The surface this binder covers is made of two helices and a neighbouring loop. The helices present nonpolar and small polar side chains flanked by acidic ones, while the loop leaves backbone groups open for hydrogen bonding. It belongs to a bacteriophage CI repressor helix-turn-helix domain-containing protein from Pseudomonadota.

Target sequence: MAKINWKKERGTSMRHAMELCIRFAKDTHNLSVDQIADLMGEASHFTLYKWLESGRMPAIKIRPFEHACRCDYVTYYLACSANKLVINMPTGRKSQHKELNELSIFSHTVIAQLINFWEGKEEQDTVIQSITLLIEDLAHQRGNVAKQQQPELNLEAAE

Starting binder, a 64-residue minibinder: SEFDDYNDDELRRKALRLNTYAHVPGISPDLRDQFQMVYDVYEARNGDDPDKMEMFDEIAAAIL

Co-folded model of the target and the binder:
């Protein structure tokens, strides 16, 4: 049986994004709508069914719903509707010189792929995946730099 | 291996970068060896989850 490519599925409406979450939870984790409602802490499972039918979920319920489904299709829909790009924040240790050197080499490889794409020599999905990976690698470095803020100065600002 | 300290996200990212280099003709034996080491560590942790292994198995089929 052919598997749904969950990495490429994207909601085209609030209702569609919520449905993708339910289908993902069922297909990947064998969770029913009733179980999802339980995980969300909803006293009445009927409430979740009404939200799914209408596409009108309270904003404060979005993250609990996505957490229960273990996916982010509603978040992605909202961000993309606002013309924002959603990426995953990488985890891991602070980079050493070797890893920064590797980042430099990879950056040049991705730029070469981009040049080849515009010359008709490279596949669109391949280039998009490589660019996304580079953006995530750079986001990791951005996070590492941000952690170097002076704590004493931040404490004074919080007052 | 040197990848024993990598978390699963670091392993996935390394595998994806190695796959990008593999599209350059004549992938070096060193890159293939590195991928094999990354694959072995990830499989030891996640080998019973076909959804997690899918990406690694696809890359392995192309590189190895």
């Amino acid at each position: 049986m052919a598997k749904i490519n969950w990495k490429k599925e994207r909601g085209t409406s609030m209702r569609h994004a919520m449905e993708l979450c339910i289908r993902f939870a069922k297909d990947t984790h064998n969770l029913s709508v009733d179980q999802i409602a339980d995980l969300m802490g909803e006293a009445s499972h009927f409430t979740l069914y009404k939200w799914l039918e209408s596409g009108r979920m309270p904003a404060i319920k979005i993250r609990p719903f996505e957490h229960a489904c273990r996916c982010d299709y509603v978040t992605y829909y909202l961000a993309c509707s606002a013309n924002k790009l959603v990426i995953n924040m990488p985890t891991g240790r602070k980079s050493q010189h070797k890893e920064l050197n590797e980042l430099s080499i990879f950056s040049h490889t991705v730029i070469a792929q981009l040049i080849n794409f515009w010359e008709g020599k490279e596949e669109q999905d391949t280039v998009i995946q490589s660019i996304t990976l580079l953006i995530e690698d750079l986001a990791h470095q951005r996070g590492n730099v941000a952690k170097q803020q002076q704590p004493e100065l931040n404490l004074e600002a919080a007052e | 291996s040197e990848f024993d300290d990598y978390n699963d996200d670091e392993l996935r990212r390394k595998a994806l970068r190695l796959n990008t280099y593999a599209h350059v003709p004549g992938i070096s034996p060193d890159l293939r060896d590195q991928f094999q080491m990354v694959y072995d560590v990830y499989e030891a942790r996640n080998g019973d989850d076909p959804d997690k292994m899918e990406m690694f198995d696809e890359i392995a089929a192309a590189i190895l």

Every structure and outcome here is a computer prediction, with nothing measured at the bench.

At the start, the binder meets the target through its first helix and the loop leading into it. Binder D5, N7, D9 and E10 hydrogen-bond to the target loop at T91 and R93. Binder R13, K14 and R17 form salt bridges with target E102, E136 and D137, while binder L16, T20 and Y21 rest against target I105, F106, T109 and L133. Each round mutates the binder and compares the result with the reference, meaning the best design so far, which is initially this one.

Round 1 tries D51M, and computed binding stays about level. The aspartate, in the binder's third helix, has no lasting contact with the target, whereas methionine reaches target T28. This extra touch, away from the main interface, seems to be worth little, and the mutation is not kept.

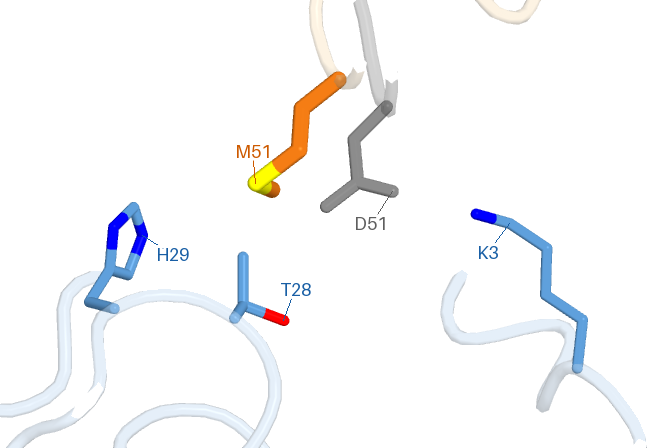
D51M near target K3, T28 and H29, with the old side chain gray, the new one orange and target residues blue. Throughout, dashed lines are the polar contacts of just the one model drawn; only those that persist from model to model count as bonds in the text.

In round 2, T20V and Y21I together are predicted to be harmless. Valine, shaped like threonine but without its hydroxyl, stays against target F106 and also meets S130. Isoleucine retains only T109 of the tyrosine's three target partners. Binder R17 loses its salt bridge to target E102 and takes over a contact with target L133 from binder R13. The patch appears to accept smaller nonpolar residues without rewarding them, so the reference stands.

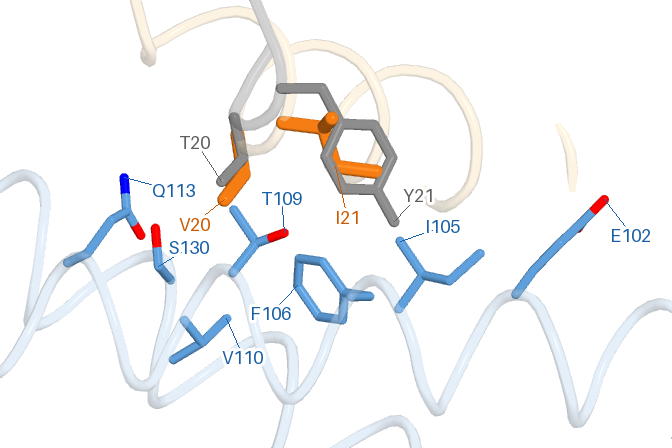
T20V and Y21I with target E102, I105, F106, T109 and S130.

Round 3 pairs D5Q with L16I, and the design ranks lower. In the reference, binder D5 forms a backbone hydrogen bond with target R93, and binder L16 lies against target L133. The variant cannot be placed reliably, so its contacts are unknown. Removing a negative charge near an arginine could hurt, as could putting a beta-branched residue in a helix, but the two effects cannot be separated. Both mutations are dropped.

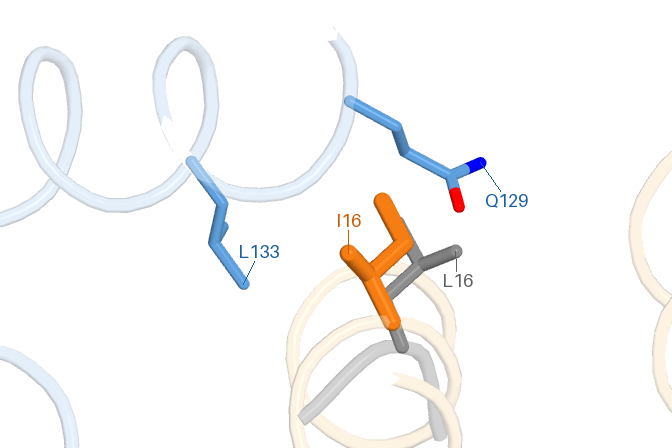
L16I beside target Q129 and L133.

With E2M in round 4, predicted affinity hardly moves. The glutamate near the binder's N-terminus forms a salt bridge with target K98, which methionine replaces with nothing, and binder R13 also loses its nonpolar contact with target L133. An exposed charge pair on a chain end often contributes little, because water competes for both partners. The reference is unchanged.

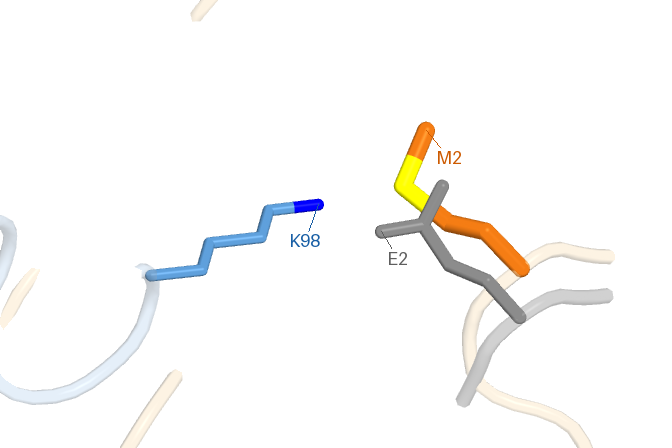
E2M and target K98.

Round 5 brings A22S and H23R, and computed binding goes up. Neither original residue, both in the first helix, holds onto the target, and the new serine does not either. The longer, positively charged arginine forms a salt bridge with target E122 and lies against T126. Binder T20 also gains a hydrogen bond to target S130, and binder R17 settles against target E102 and L133. The arginine is the visible explanation, though this round cannot divide the credit. This design becomes the reference.

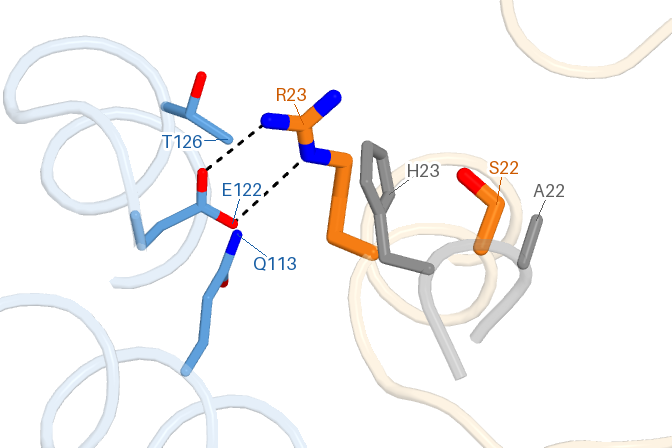
H23R and A22S with target Q113, E122 and T126.

Y21F, in round 6, ranks about the same. The ring still covers target I105 and F106, and trades T109 for E102. Target E136 switches its salt bridge from binder R13 to binder R12, while R13 moves its hydrogen bond from the backbone of target L133 to that of T91. The tyrosine hydroxyl seems dispensable, but removing it earns nothing, and Y21 stays.

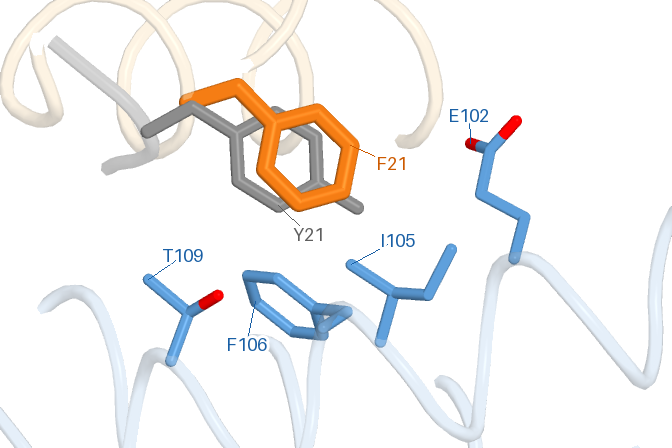
Y21F among target E102, I105, F106 and T109.

Round 7 combines Y21F with S22A, giving what is expected to be a weaker binder. Phenylalanine keeps all three of the tyrosine's target contacts, and position 22 engages the target with neither side chain. Binder R12 and R13 rearrange much as before, and binder D9 loses a hydrogen bond to target T91. Since Y21F alone is neutral, the comparison points to the loss of serine, at least alongside F21. Its role may be indirect, and the contacts do not explain it. Neither mutation is kept.

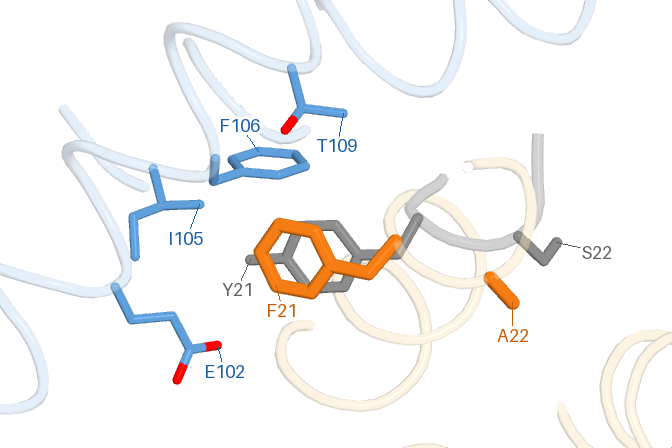
Y21F and S22A with target E102, I105, F106 and T109.

Round 8 reverses a charge with E54K, which is predicted to make little difference. In this comparison, neither side chain at this third-helix position makes a persistent contact with the target. That probably explains why so drastic a chemical change passes unnoticed. The glutamate remains.

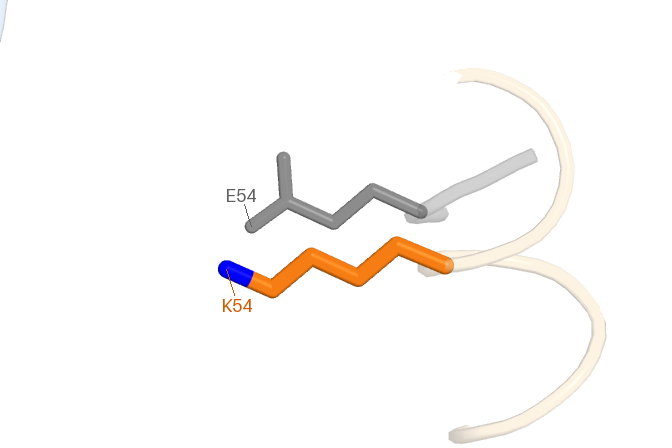
E54K, with no target residue close enough to be drawn.

In round 9, L16K and M37K together are predicted to be helpful. Binder L16 touches target Q129 and L133 in the reference, and lysine keeps the L133 contact, as its long hydrocarbon stem allows. Position 37, in the second helix, is out of contact before and after. No new interaction accounts for the gain. Added positive charge may suit this acidic surface, but neither lysine is tested alone. Both enter the reference.

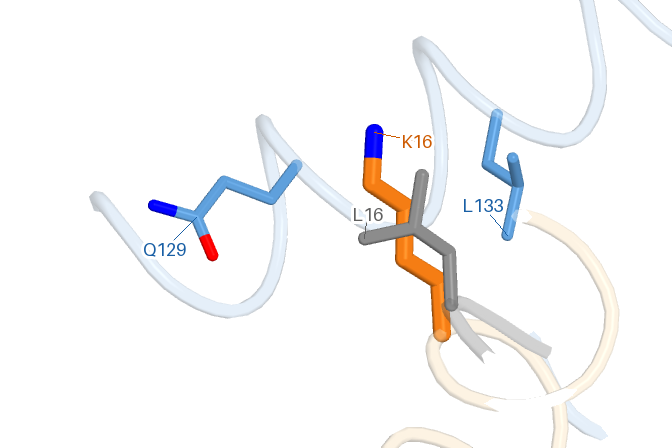
L16K beside target Q129 and L133.

Round 10 tests R13F with E54I, and predicted affinity is lower. Binder R13 bridges to target E136 and D137 and hydrogen-bonds to the backbone of L133. Phenylalanine can do neither and simply rests against target P90 and E136. Isoleucine gives up a salt bridge that binder E54 makes with target K3 in the current reference.

The binder also shifts. Its D9 and E10 lose hydrogen bonds to the target loop, while its K14 and K16 find new salt bridges with target E99 and E136. Losing the arginine is the likelier cause, given the earlier tolerance at position 54, though that remains an inference. The pair is discarded.

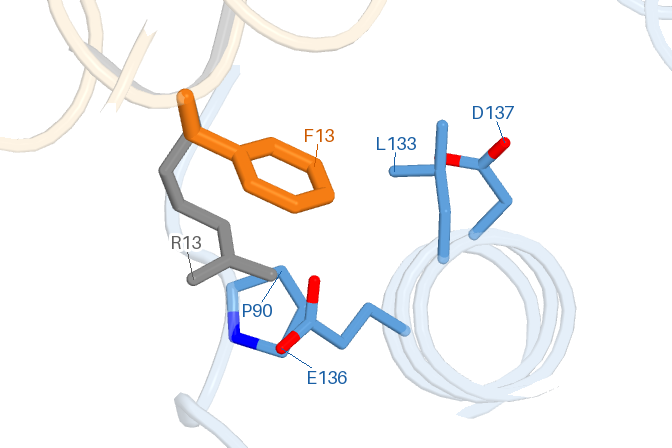
R13F with target P90, L133, E136 and D137, the old binder laid onto the new pose.

E10L follows in round 11, and computed binding goes down sharply. The glutamate, early in the first helix, lies against target G92 and hydrogen-bonds to the backbone of R93. Leucine has no polar group to do this and touches target K94 instead. Distant contacts fade too, including binder T20 with target S130 and binder V24 with target A112. This suggests that E10 helps seat the whole helix, and it is retained.

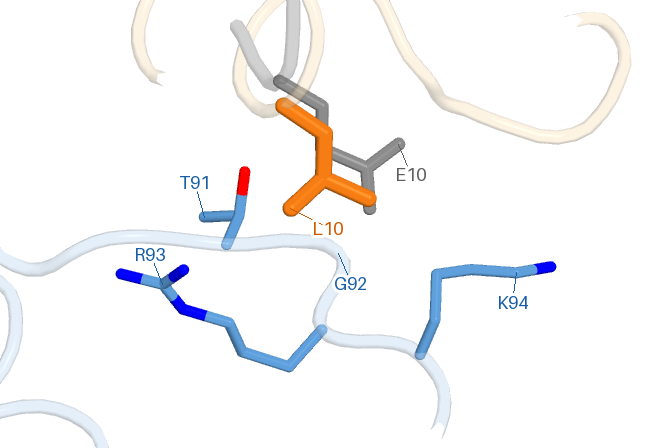
E10L beside target T91, G92, R93 and K94.

Round 12 makes the single mutation P25K, and the design ranks higher. Proline, at the far end of the first helix, does not engage the target, whereas lysine lies against target T109. Lysine also restores a backbone NH, which may let the helix end more comfortably. Either effect could contribute, and the gain comes despite lost contacts of binder T20 with target S130 and binder V24 with target A112. K25 is carried forward in the new reference.

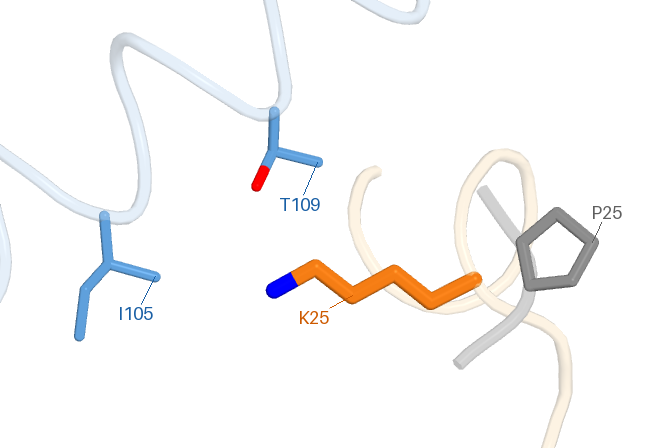
P25K near target I105 and T109.

Round 13 introduces D9K and Y21R, and the result is expected to be a much weaker binder. Binder D9 hydrogen-bonds to both the backbone and side chain of target T91, while lysine reaches only the backbone of target M89. Arginine at 21 merely grazes target T109, leaving I105 and F106 without the ring, and binder K25 loses T109 too. A polar attachment and a nonpolar one are disrupted at once, so either or both may be responsible. The reference stays.

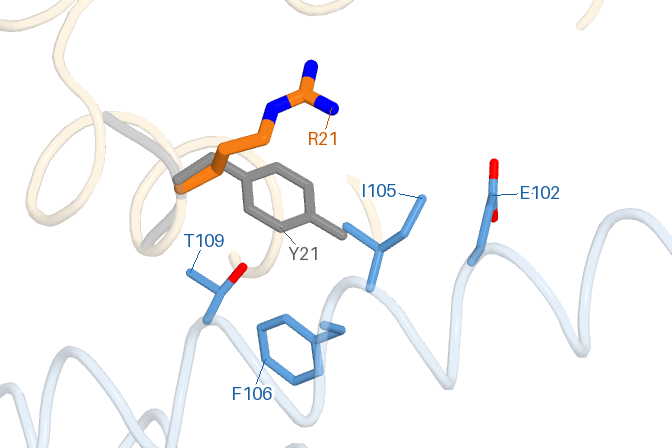
Y21R with target E102, I105, F106 and T109.

E10P, in round 14, is predicted to be very harmful. In the reference, the glutamate touches target G92 and holds R93 by both a backbone hydrogen bond and a salt bridge. No dependable placement emerges for the variant. Proline cannot supply either polar interaction and may also distort the helix, so it is set aside.

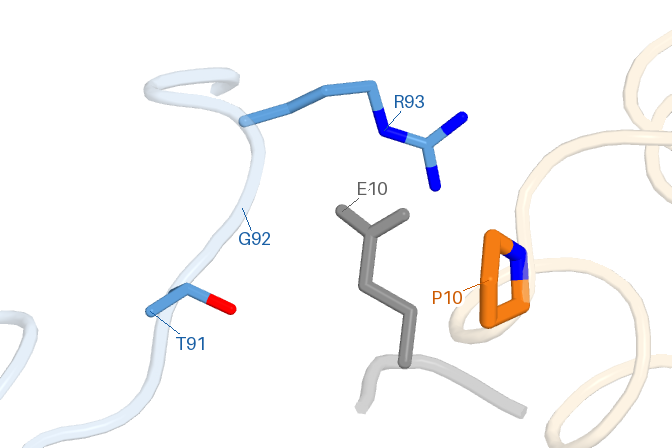
E10P near target T91, G92 and R93, the variant laid onto the earlier design's pose.

Round 15 tries Y21M, with essentially no change in predicted affinity. Methionine keeps target T109 but lets go of I105 and F106. Binder R17 and T20 gain contacts with target L133 and S130, perhaps in compensation. Binder K25 loses target T109, hinting that this contact is not the whole benefit of P25K. Position 21 again accepts a nonaromatic, nonpolar residue, and the reference keeps its tyrosine.

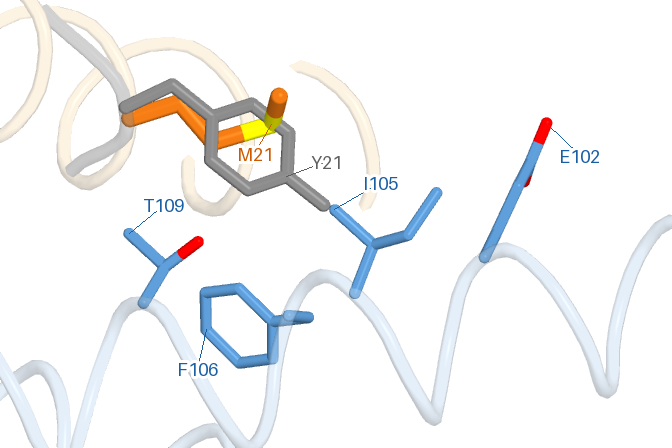
Y21M among target E102, I105, F106 and T109.

In round 16, V24F with K25P ranks lower. Phenylalanine keeps the valine's contacts with target T109 and Q113 and adds A112. Proline loses the lysine's contact with target T109, which binder I27 now touches, and binder R23 comes away from target T126. Undoing the helpful P25K could be enough to explain the decline, so the larger ring cannot be judged separately. Neither mutation is adopted.

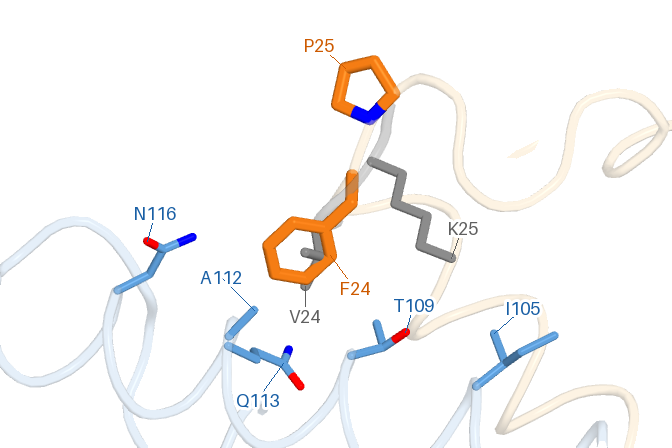
V24F and K25P with target I105, T109, A112, Q113 and N116.

Round 17 applies E10L to the reference that now carries K25, and the mutation is predicted to be harmful. Leucine only brushes target R93, giving up the glutamate's salt bridge, hydrogen bond and contact with target G92. A new hydrogen bond from binder N7 to target T91 evidently does not make up for them. The penalty is smaller than in round 11 but again suggests a need for the carboxylate, and E10 stays.

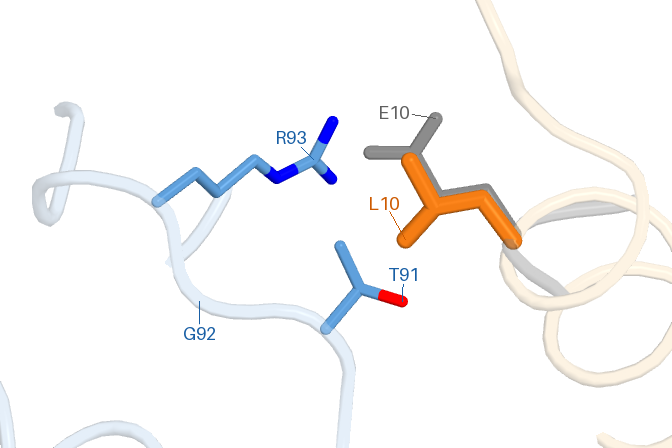
E10L beside target T91, G92 and R93.

The best design overall is the one from round 12, carrying L16K, A22S, H23R, P25K and M37K. It ranks far higher than the start, and its interface is modelled with confidence.

Final sequence: SEFDDYNDDELRRKAKRLNTYSRVKGISPDLRDQFQKVYDVYEARNGDDPDKMEMFDEIAAAIL

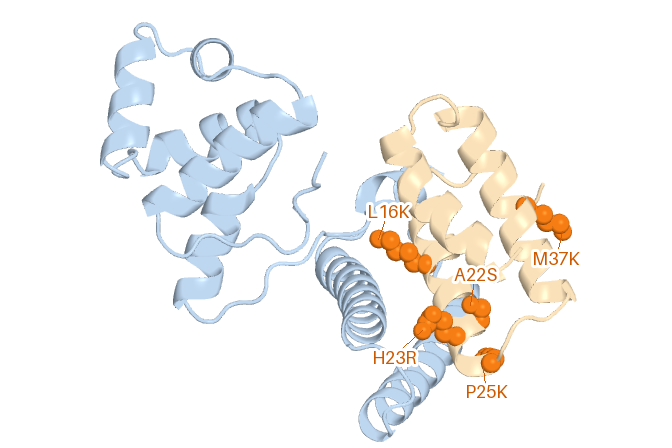
The whole final complex, with the target pale blue, the binder pale orange and side chains that differ from the start as orange spheres.

The predictions favor a binder that lays one helix across this surface and matches its chemistry along the way. At the target loop, they favor acidic hydrogen-bond acceptors: binder D9 for target T91 and, with the clearest evidence, binder E10 for target R93. Toward the target's acidic residues they favor long basic side chains, with binder R13 facing E136 and D137, binder K14 and R17 facing E102, and binder R23 reaching E122. Support for these comes from contacts and paired mutations, and K14 and R17 are never varied.

Over target I105, F106 and T109, binder position 21 suits a nonpolar or aromatic residue, with some freedom of shape, next to a compact residue at 20. Lysine is favored over proline at binder position 25, serine probably over alanine at 22, and lysines at 16 and 37 as a pair.

The predictions argue most firmly against leucine or proline at binder position 10. They also give reason to avoid changes that strip R13 of its charge or put positive charges at 9 and 21 together, and they show no reward for the lone substitutions tried at outlying positions 2, 51 and 54.